# Fitting a Nanobody to a Glyoxalase Surface

The surface this nanobody covers is a patch of strands and loops on a glyoxalase from an Oscillospiraceae bacterium. It offers a tryptophan on a loop, a methionine and a histidine on a strand, two glutamates and a stretch of accessible backbone.

The target's sequence is: MKLKSVLIVVKDIEKSRKFYHDLFGIDLVLDNDGNMILTEGLVLQDERIWKNFLGKDIVSKSNSCELYFEEQDIEAFIEKLERMYPNIEYVNRLMTHSWGQRVIRFYDLDGNLIEVGTPV

The starting nanobody is: QVQLAESGGGLVQAGGSLRLSCAASGRDANVNIDGWFRQAPGKERDFVAGIDPSRFKRYYADSVKGRFTITRDNYKNTLYLQMDSLKPEDTAVYYCKGYELDEELGEYYDVWGQGTLVTVSS

Backbone model:
Amino acid sequence: MKLKSVLIVVKDIEKSRKFYHDLFGIDLVLDNDGNMILTEGLVLQDERIWKNFLGKDIVSKSNSCELYFEEQDIEAFIEKLERMYPNIEYVNRLMTHSWGQRVIRFYDLDGNLIEVGTPV
Amino acid sequence: QVQLAESGGGLVQAGGSLRLSCAASGRDANVNIDGWFRQAPGKERDFVAGIDPSRFKRYYADSVKGRFTITRDNYKNTLYLQMDSLKPEDTAVYYCKGYELDEELGEYYDVWGQGTLVTVSS
Repeated sequence: MKLKSVLIVVKDIEKSRKFYHDLFGIDLVLDNDGNMILTEGLVLQDERIWKNFLGKDIVSKSNSCELYFEEQDIEAFIEKLERMYPNIEYVNRLMTHSWGQRVIRFYDLDGNLIEVGTPV
Repeated sequence: QVQLAESGGGLVQAGGSLRLSCAASGRDANVNIDGWFRQAPGKERDFVAGIDPSRFKRYYADSVKGRFTITRDNYKNTLYLQMDSLKPEDTAVYYCKGYELDEELGEYYDVWGQGTLVTVSS
């Protein structure tokens, strides 16, 4: 059994495509009009379509899952993040674990939780 | 303020063992205890061991690999350091470390224990 994809729900799919490209270098693979398959198994899904399909509300900032990315130069990443998305909402600003790994946590444009940490 | 308390230090002969414990005050304290450090006389505080419960990974300084074991009891919010095959160069004050999130500021703050002395005699 293989994990094939992770789907995240977004309000503006083109802005989210740009967001993930700008920050993480994730590229578009296939645009299915309200559903975008990106590299790394990430799928962007239009919220209105998904809400109608599931018959359930979409909960922003649920904190029930997290996307984790590794970045060697986390200070340069933070500088880019704040320059390109100055209204980004942190969950925690830069901290250092006892073993030396440095991490931040923030929400994407739609309240999906992201962690970025230095390689271990 | 939240405080961490180390215990289990003492005097031991080379080749011996000690087990250190570290606990936070109160079960509902918002402190994640994740690491051990030590400070020998006249030296800076050095990393000894750490544990990442979210990724199920343990980290050790090269000087203690194979001799020390870090564990955590999440129910008791207690961190342990089992120290085996102790050497005189392990003599130091041992500190546990955690961190606490200030949810309003979105900043983690380090929280340190008071230290427990370990003396390894030849």

Residues are numbered sequentially along each chain, not by an antibody scheme. Every structure here is predicted, and every outcome comes from comparing modelled interfaces, not from measurement.

At the start, the binder's Asp34, Phe47, Asp52 and Tyr59 gather around target Trp99. Binder Arg55 pairs with target Glu66 and Glu115, while the binder's third variable loop, CDR3, lies along the target from Asn92 to His97.

## The methionine strand and the acidic patch

Binder Tyr99 rests against target Met95 and His97. What happens when Tyr99Phe removes its hydroxyl?

Predicted binding stays about the same, and the starting design remains the running best. Phenylalanine touches the same two residues, so the hydroxyl appears to add little here.

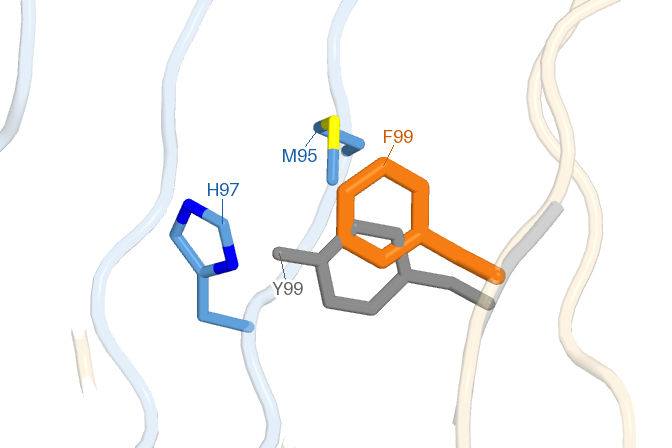
Tyr99Phe beside target Met95 and His97, with the old side chain gray, the new one orange and target residues blue. Dashes in these pictures mark polar contacts in a single prediction; some don't hold up in repeat predictions, and the text doesn't count them.

Binder Tyr108 lies against target Asn92 and Met95. What if Tyr108Ile accompanies Tyr99Phe?

The pair is computed to be neutral and is not kept. Both new side chains retain their predecessors' partners, which suggests that a branched hydrocarbon can stand in for the ring at position 108.

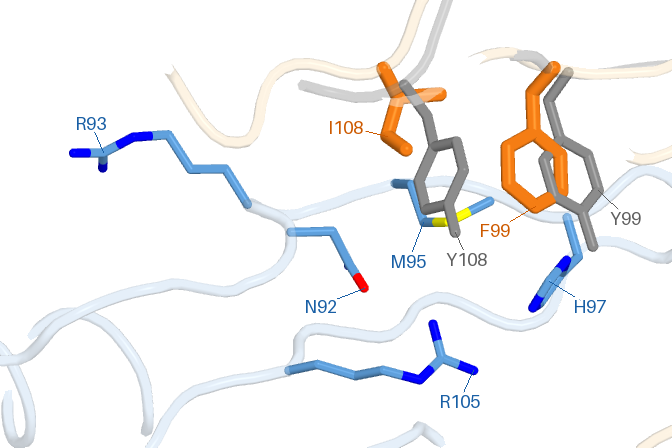
Tyr108Ile and Tyr99Phe with target Asn92, Arg93, Met95, His97 and Arg105.

Binder Ser54 has no lasting hold on the target, and binder Glu107 leans on target Arg93. How does a mutant with Ser54Arg and Glu107Asp fare?

It is neither a better nor a poorer predicted binder, so the running best stands. Arg54 forms a salt bridge with target Glu115, Asp107 forms one with Arg93, and the backbone of binder Leu105 gains a hydrogen bond to Arg93. However, Arg54 also approaches the positive charge of target Arg105, and binder Tyr59 and Tyr108 lose touch with target Val120 and Asn92, respectively. The gains and costs may cancel.

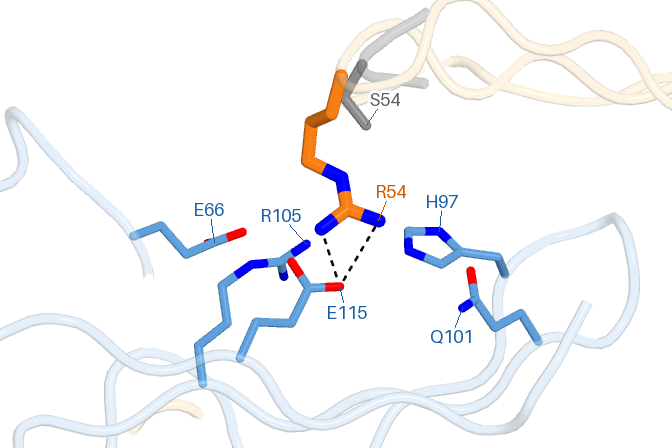
Ser54Arg among target Glu66, His97, Gln101, Arg105 and Glu115.

Binder Pro53 makes no consistent target contact, whereas Tyr99 covers target Met95 and His97. What should we expect from Pro53Ala with Tyr99Asn?

This mutant is a better predicted binder and becomes the running best. Ala53 still has no regular partner, and Asn99 touches only Met95, so the contacts do not explain the gain. A smaller residue at 99 or a more flexible backbone at 53 might ease the fit, but neither swap can be credited alone.

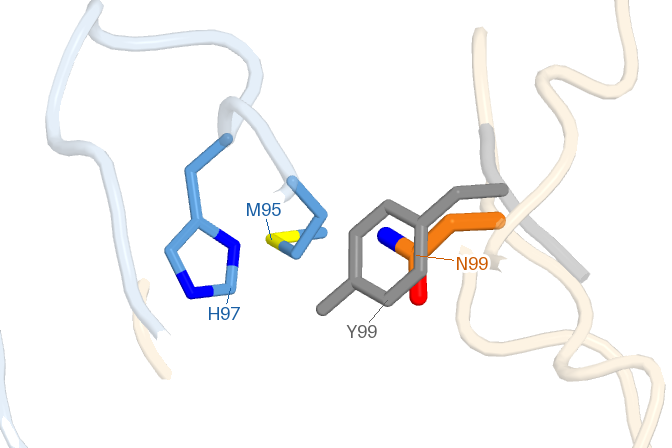
Tyr99Asn next to target Met95 and His97.

## The backbone around target Arg93

Binder Gly106 shares a backbone-to-backbone hydrogen bond with target Arg93. What does adding a methyl group through Gly106Ala do?

The swap is computed to be favorable and is carried forward. Alanine preserves the hydrogen bond and reaches target Tyr90, although binder Lys97 loses a hydrogen bond to target Ser98. The methyl probably adds nonpolar contact, and it may also steady the loop, since alanine allows fewer backbone conformations than glycine.

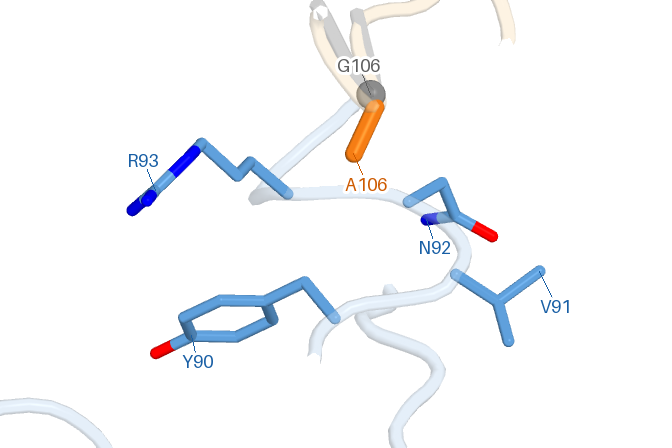
Gly106Ala alongside target Tyr90, Val91, Asn92 and Arg93.

With binder Ala106 now touching target Tyr90 and bonded to Arg93, what follows from Ala106Thr?

The result is a poorer predicted binder, and alanine stays. Threonine keeps both interactions and even adds contact with target Val91. Its branched, partly polar side chain may suit this spot less well than a plain methyl; touching more does not guarantee fitting better.

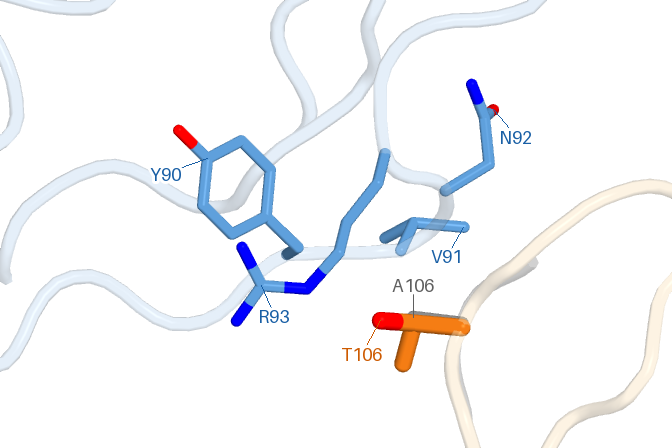
Ala106Thr alongside target Tyr90, Val91, Asn92 and Arg93.

## The tryptophan loop and the rim

Binder Asp52, in CDR2, sits against target Trp99. How does the interface respond to the nonpolar swap Asp52Val?

It is computed to be strongly unfavorable, so aspartate is retained. Valine still meets Trp99, leaving no lost contact to blame. The position may depend on aspartate's charge or shape, perhaps to hold CDR2 in its conformation.

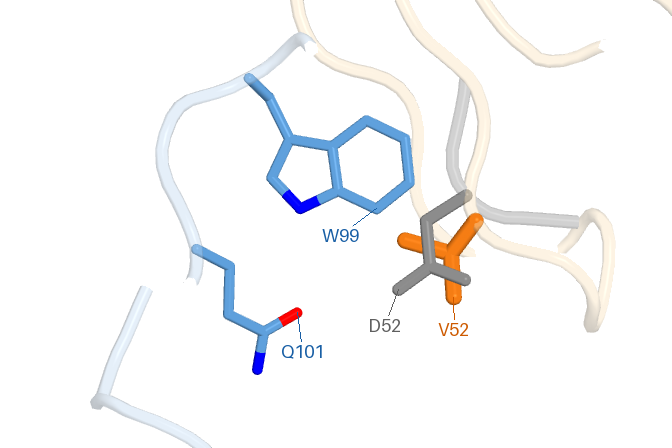
Asp52Val near target Trp99 and Gln101.

Binder Leu105 only grazes target Arg93. Does shortening it with Leu105Val matter?

Predicted binding hardly moves, and leucine remains. Valine is just as loosely associated with Arg93, as we might expect of a side chain at the rim.

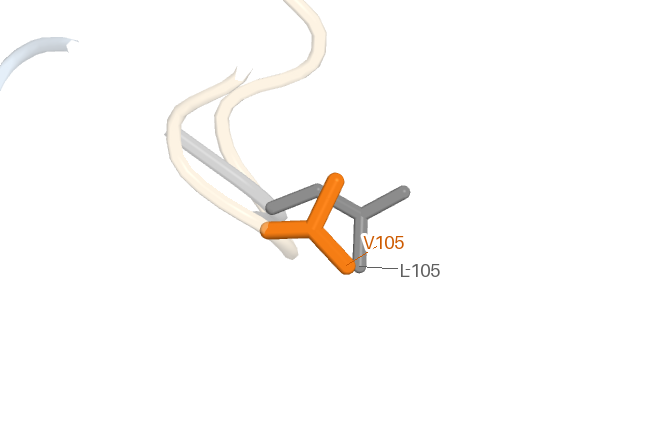
Leu105Val, with no target residue near enough to draw.

Binder Ala29, in CDR1, has no stable target contact. What comes of giving it a large ring through Ala29Phe?

The computed effect is negligible, and the swap is left behind. Phenylalanine finds no partner either, presumably because this position is too far from the target.

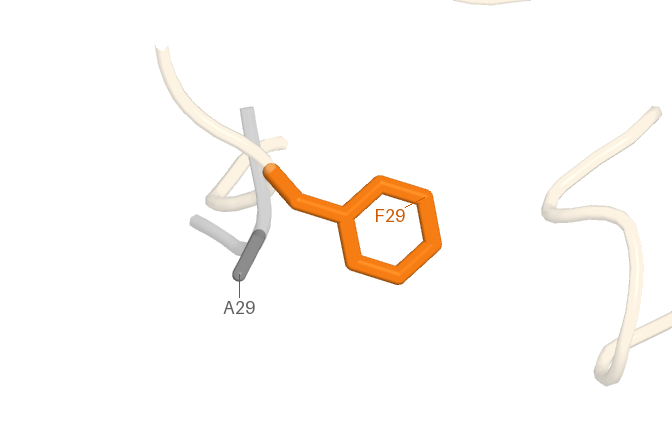
Ala29Phe, with no target residue close enough to show.

## Along the target from Val91 to Trp99

Binder Asn32 lacks a regular target partner, and binder Leu101 only brushes target Val91 and Asn92. Where do Asn32Asp and Leu101Tyr together take us?

They give a better predicted binder, and both enter the running best. Tyr101 rests on Val91 and hydrogen-bonds to its backbone, while binder Asp34 gains a hydrogen bond to target His97. Asp32 has no lasting contact. The tyrosine is a tempting explanation, but Asp32 could act indirectly, and this mutant cannot separate them.

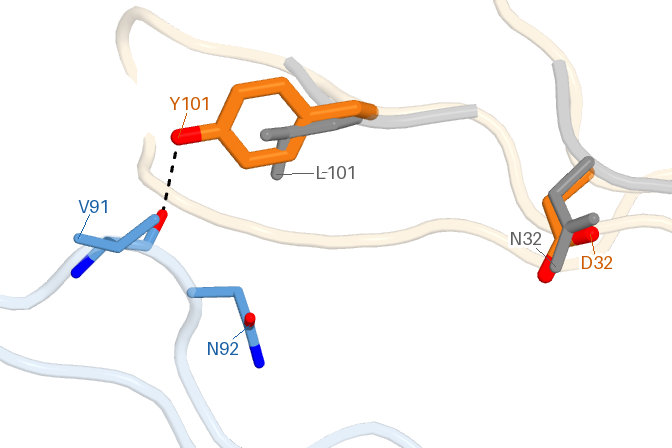
Leu101Tyr and Asn32Asp, with target Val91 and Asn92.

Binder Asn99 touches target Met95, and binder Glu107 lies on target Arg93. What if we combine Asn99Tyr with Glu107Asp?

The combination is computed to be unfavorable and is dropped. Tyr99 contacts target Met95, Thr96 and His97, with hydrogen bonds to Ser98 and the backbone of Thr96. Yet binder Lys97 loses its own bond to that backbone, and Asp107 only skims target Arg93 and Leu94. The ring may displace the lysine, or the shorter acid may lack reach in this setting, although it did reach Arg93 alongside Ser54Arg.

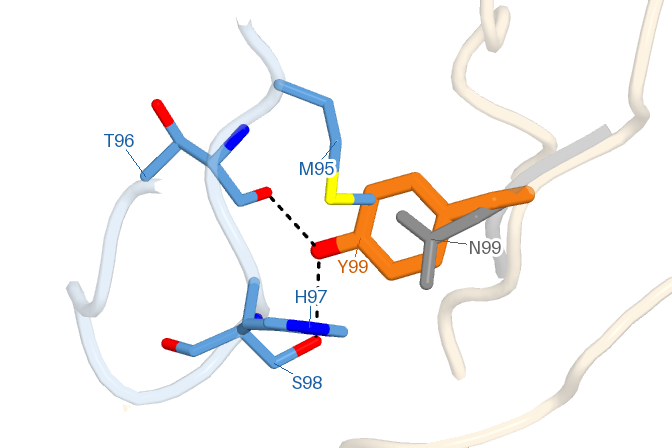
Asn99Tyr against target Met95, Thr96, His97 and Ser98.

Binder Tyr101 holds target Val91 through packing and a hydrogen bond, while Leu105 hardly reaches target Arg93. What do Tyr101Leu and Leu105Val do together?

Predicted binding is essentially level, leaving the running best in place. Leu101 settles against target Asn92, Val105 stays marginal, and binder Asp34 gains a hydrogen bond to the backbone of target Ser98. These contacts may make up for releasing Val91.

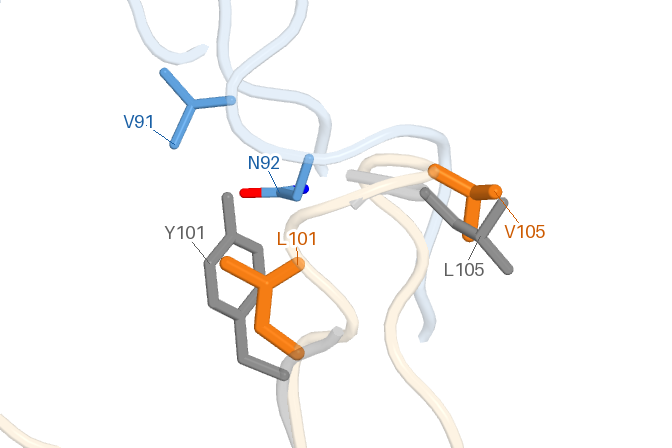
Tyr101Leu and Leu105Val, with target Val91 and Asn92.

Binder Gly50 lightly touches target Trp99, and Tyr101 bonds to the backbone of target Val91. How about Gly50His with Tyr101Phe?

This mutant is a far poorer predicted binder and is discarded. It cannot be placed reliably on the target, so its contacts are unknown. Histidine crowding the space beside Trp99 is a plausible cause, though neither swap is tested alone.

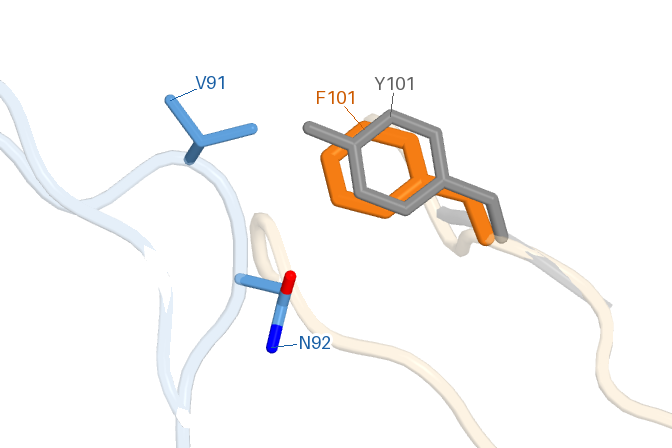
Tyr101Phe laid onto the earlier design's pose, beside target Val91 and Asn92.

What does Tyr101Leu do by itself, removing the ring and hydroxyl that engage target Val91?

The swap is computed to be about neutral, and tyrosine stays. Leucine again lies against target Asn92. The bond to Val91 therefore looks dispensable, which suggests that Asn32Asp, still present here, has a share in the earlier gain.

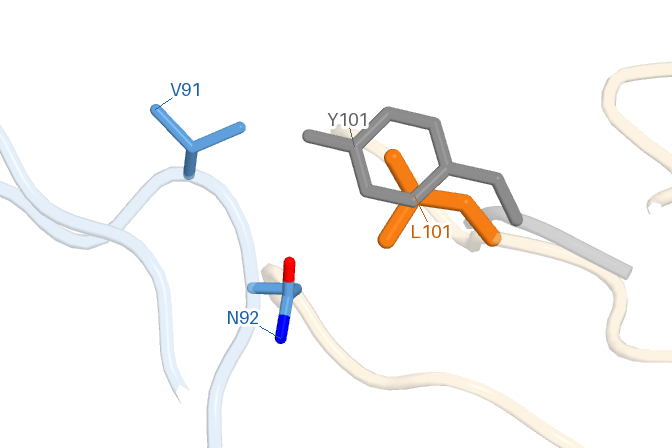
Tyr101Leu beside target Val91 and Asn92.

Binder Leu105 still makes only glancing contact with target Arg93. What does Leu105Val alone do in the present running best?

There is no appreciable change in predicted binding, and the swap is not adopted. Valine remains at the fringe of Arg93, again suggesting a minor role for this side chain. Elsewhere, binder Arg55 loses its salt bridge to target Glu66 without evident cost.

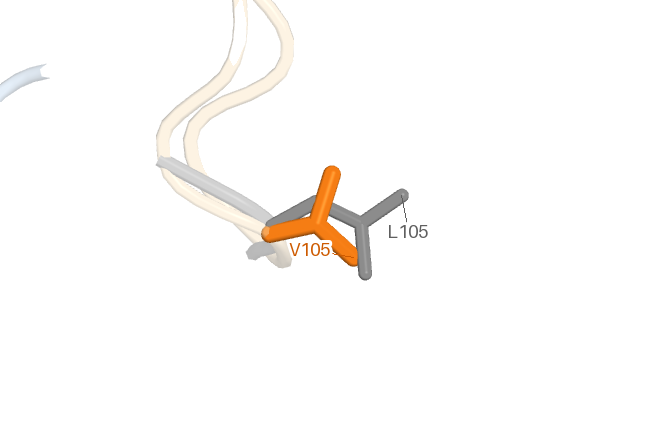
Leu105Val, with no target residue within drawing distance.

## The whole interface

The overall best carries Asn32Asp, Pro53Ala, Tyr99Asn, Leu101Tyr and Gly106Ala. It is a far better predicted binder than the start, with a confidently modelled interface.

Its sequence is: QVQLAESGGGLVQAGGSLRLSCAASGRDANVDIDGWFRQAPGKERDFVAGIDASRFKRYYADSVKGRFTITRDNYKNTLYLQMDSLKPEDTAVYYCKGNEYDEELAEYYDVWGQGTLVTVSS

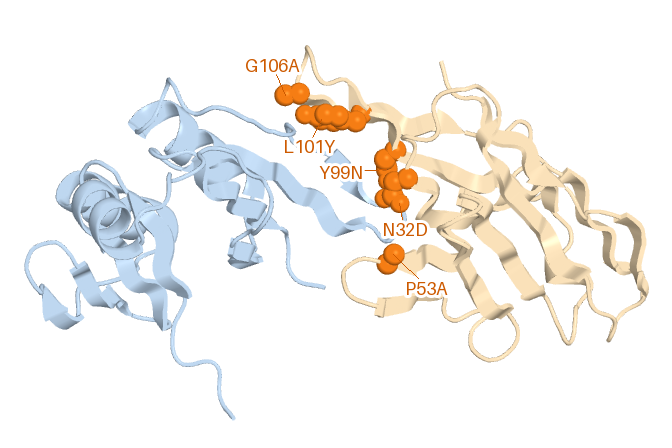
The final complex, with the target pale blue, the binder pale orange and side chains that differ from the start as orange spheres.

What, then, does this target want? The predictions favor a binder that surrounds target Ser98 and Trp99 with aromatic Phe37, Phe47 and Tyr59 and the short acids Asp34 and Asp52. Binder Arg55 supplies positive charge to the target's glutamates, and Lys97 bonds to the backbone of target Thr96.

Along CDR3, they favor alanine at 106, which touches target Tyr90 while keeping the backbone bond to Arg93, where binder Glu107 also rests. Small, polar Asn99, in company with Ala53, does well over target Met95. With Asp32 present, binder position 101 accepts tyrosine or leucine, and positions 29, 105 and 108 tolerate the nonpolar alternatives tried.

The predictions argue against valine at binder position 52, threonine at 106, Tyr99 combined with Asp107, and His50 combined with Phe101. They also warn against choosing a side chain merely because it touches more of the target.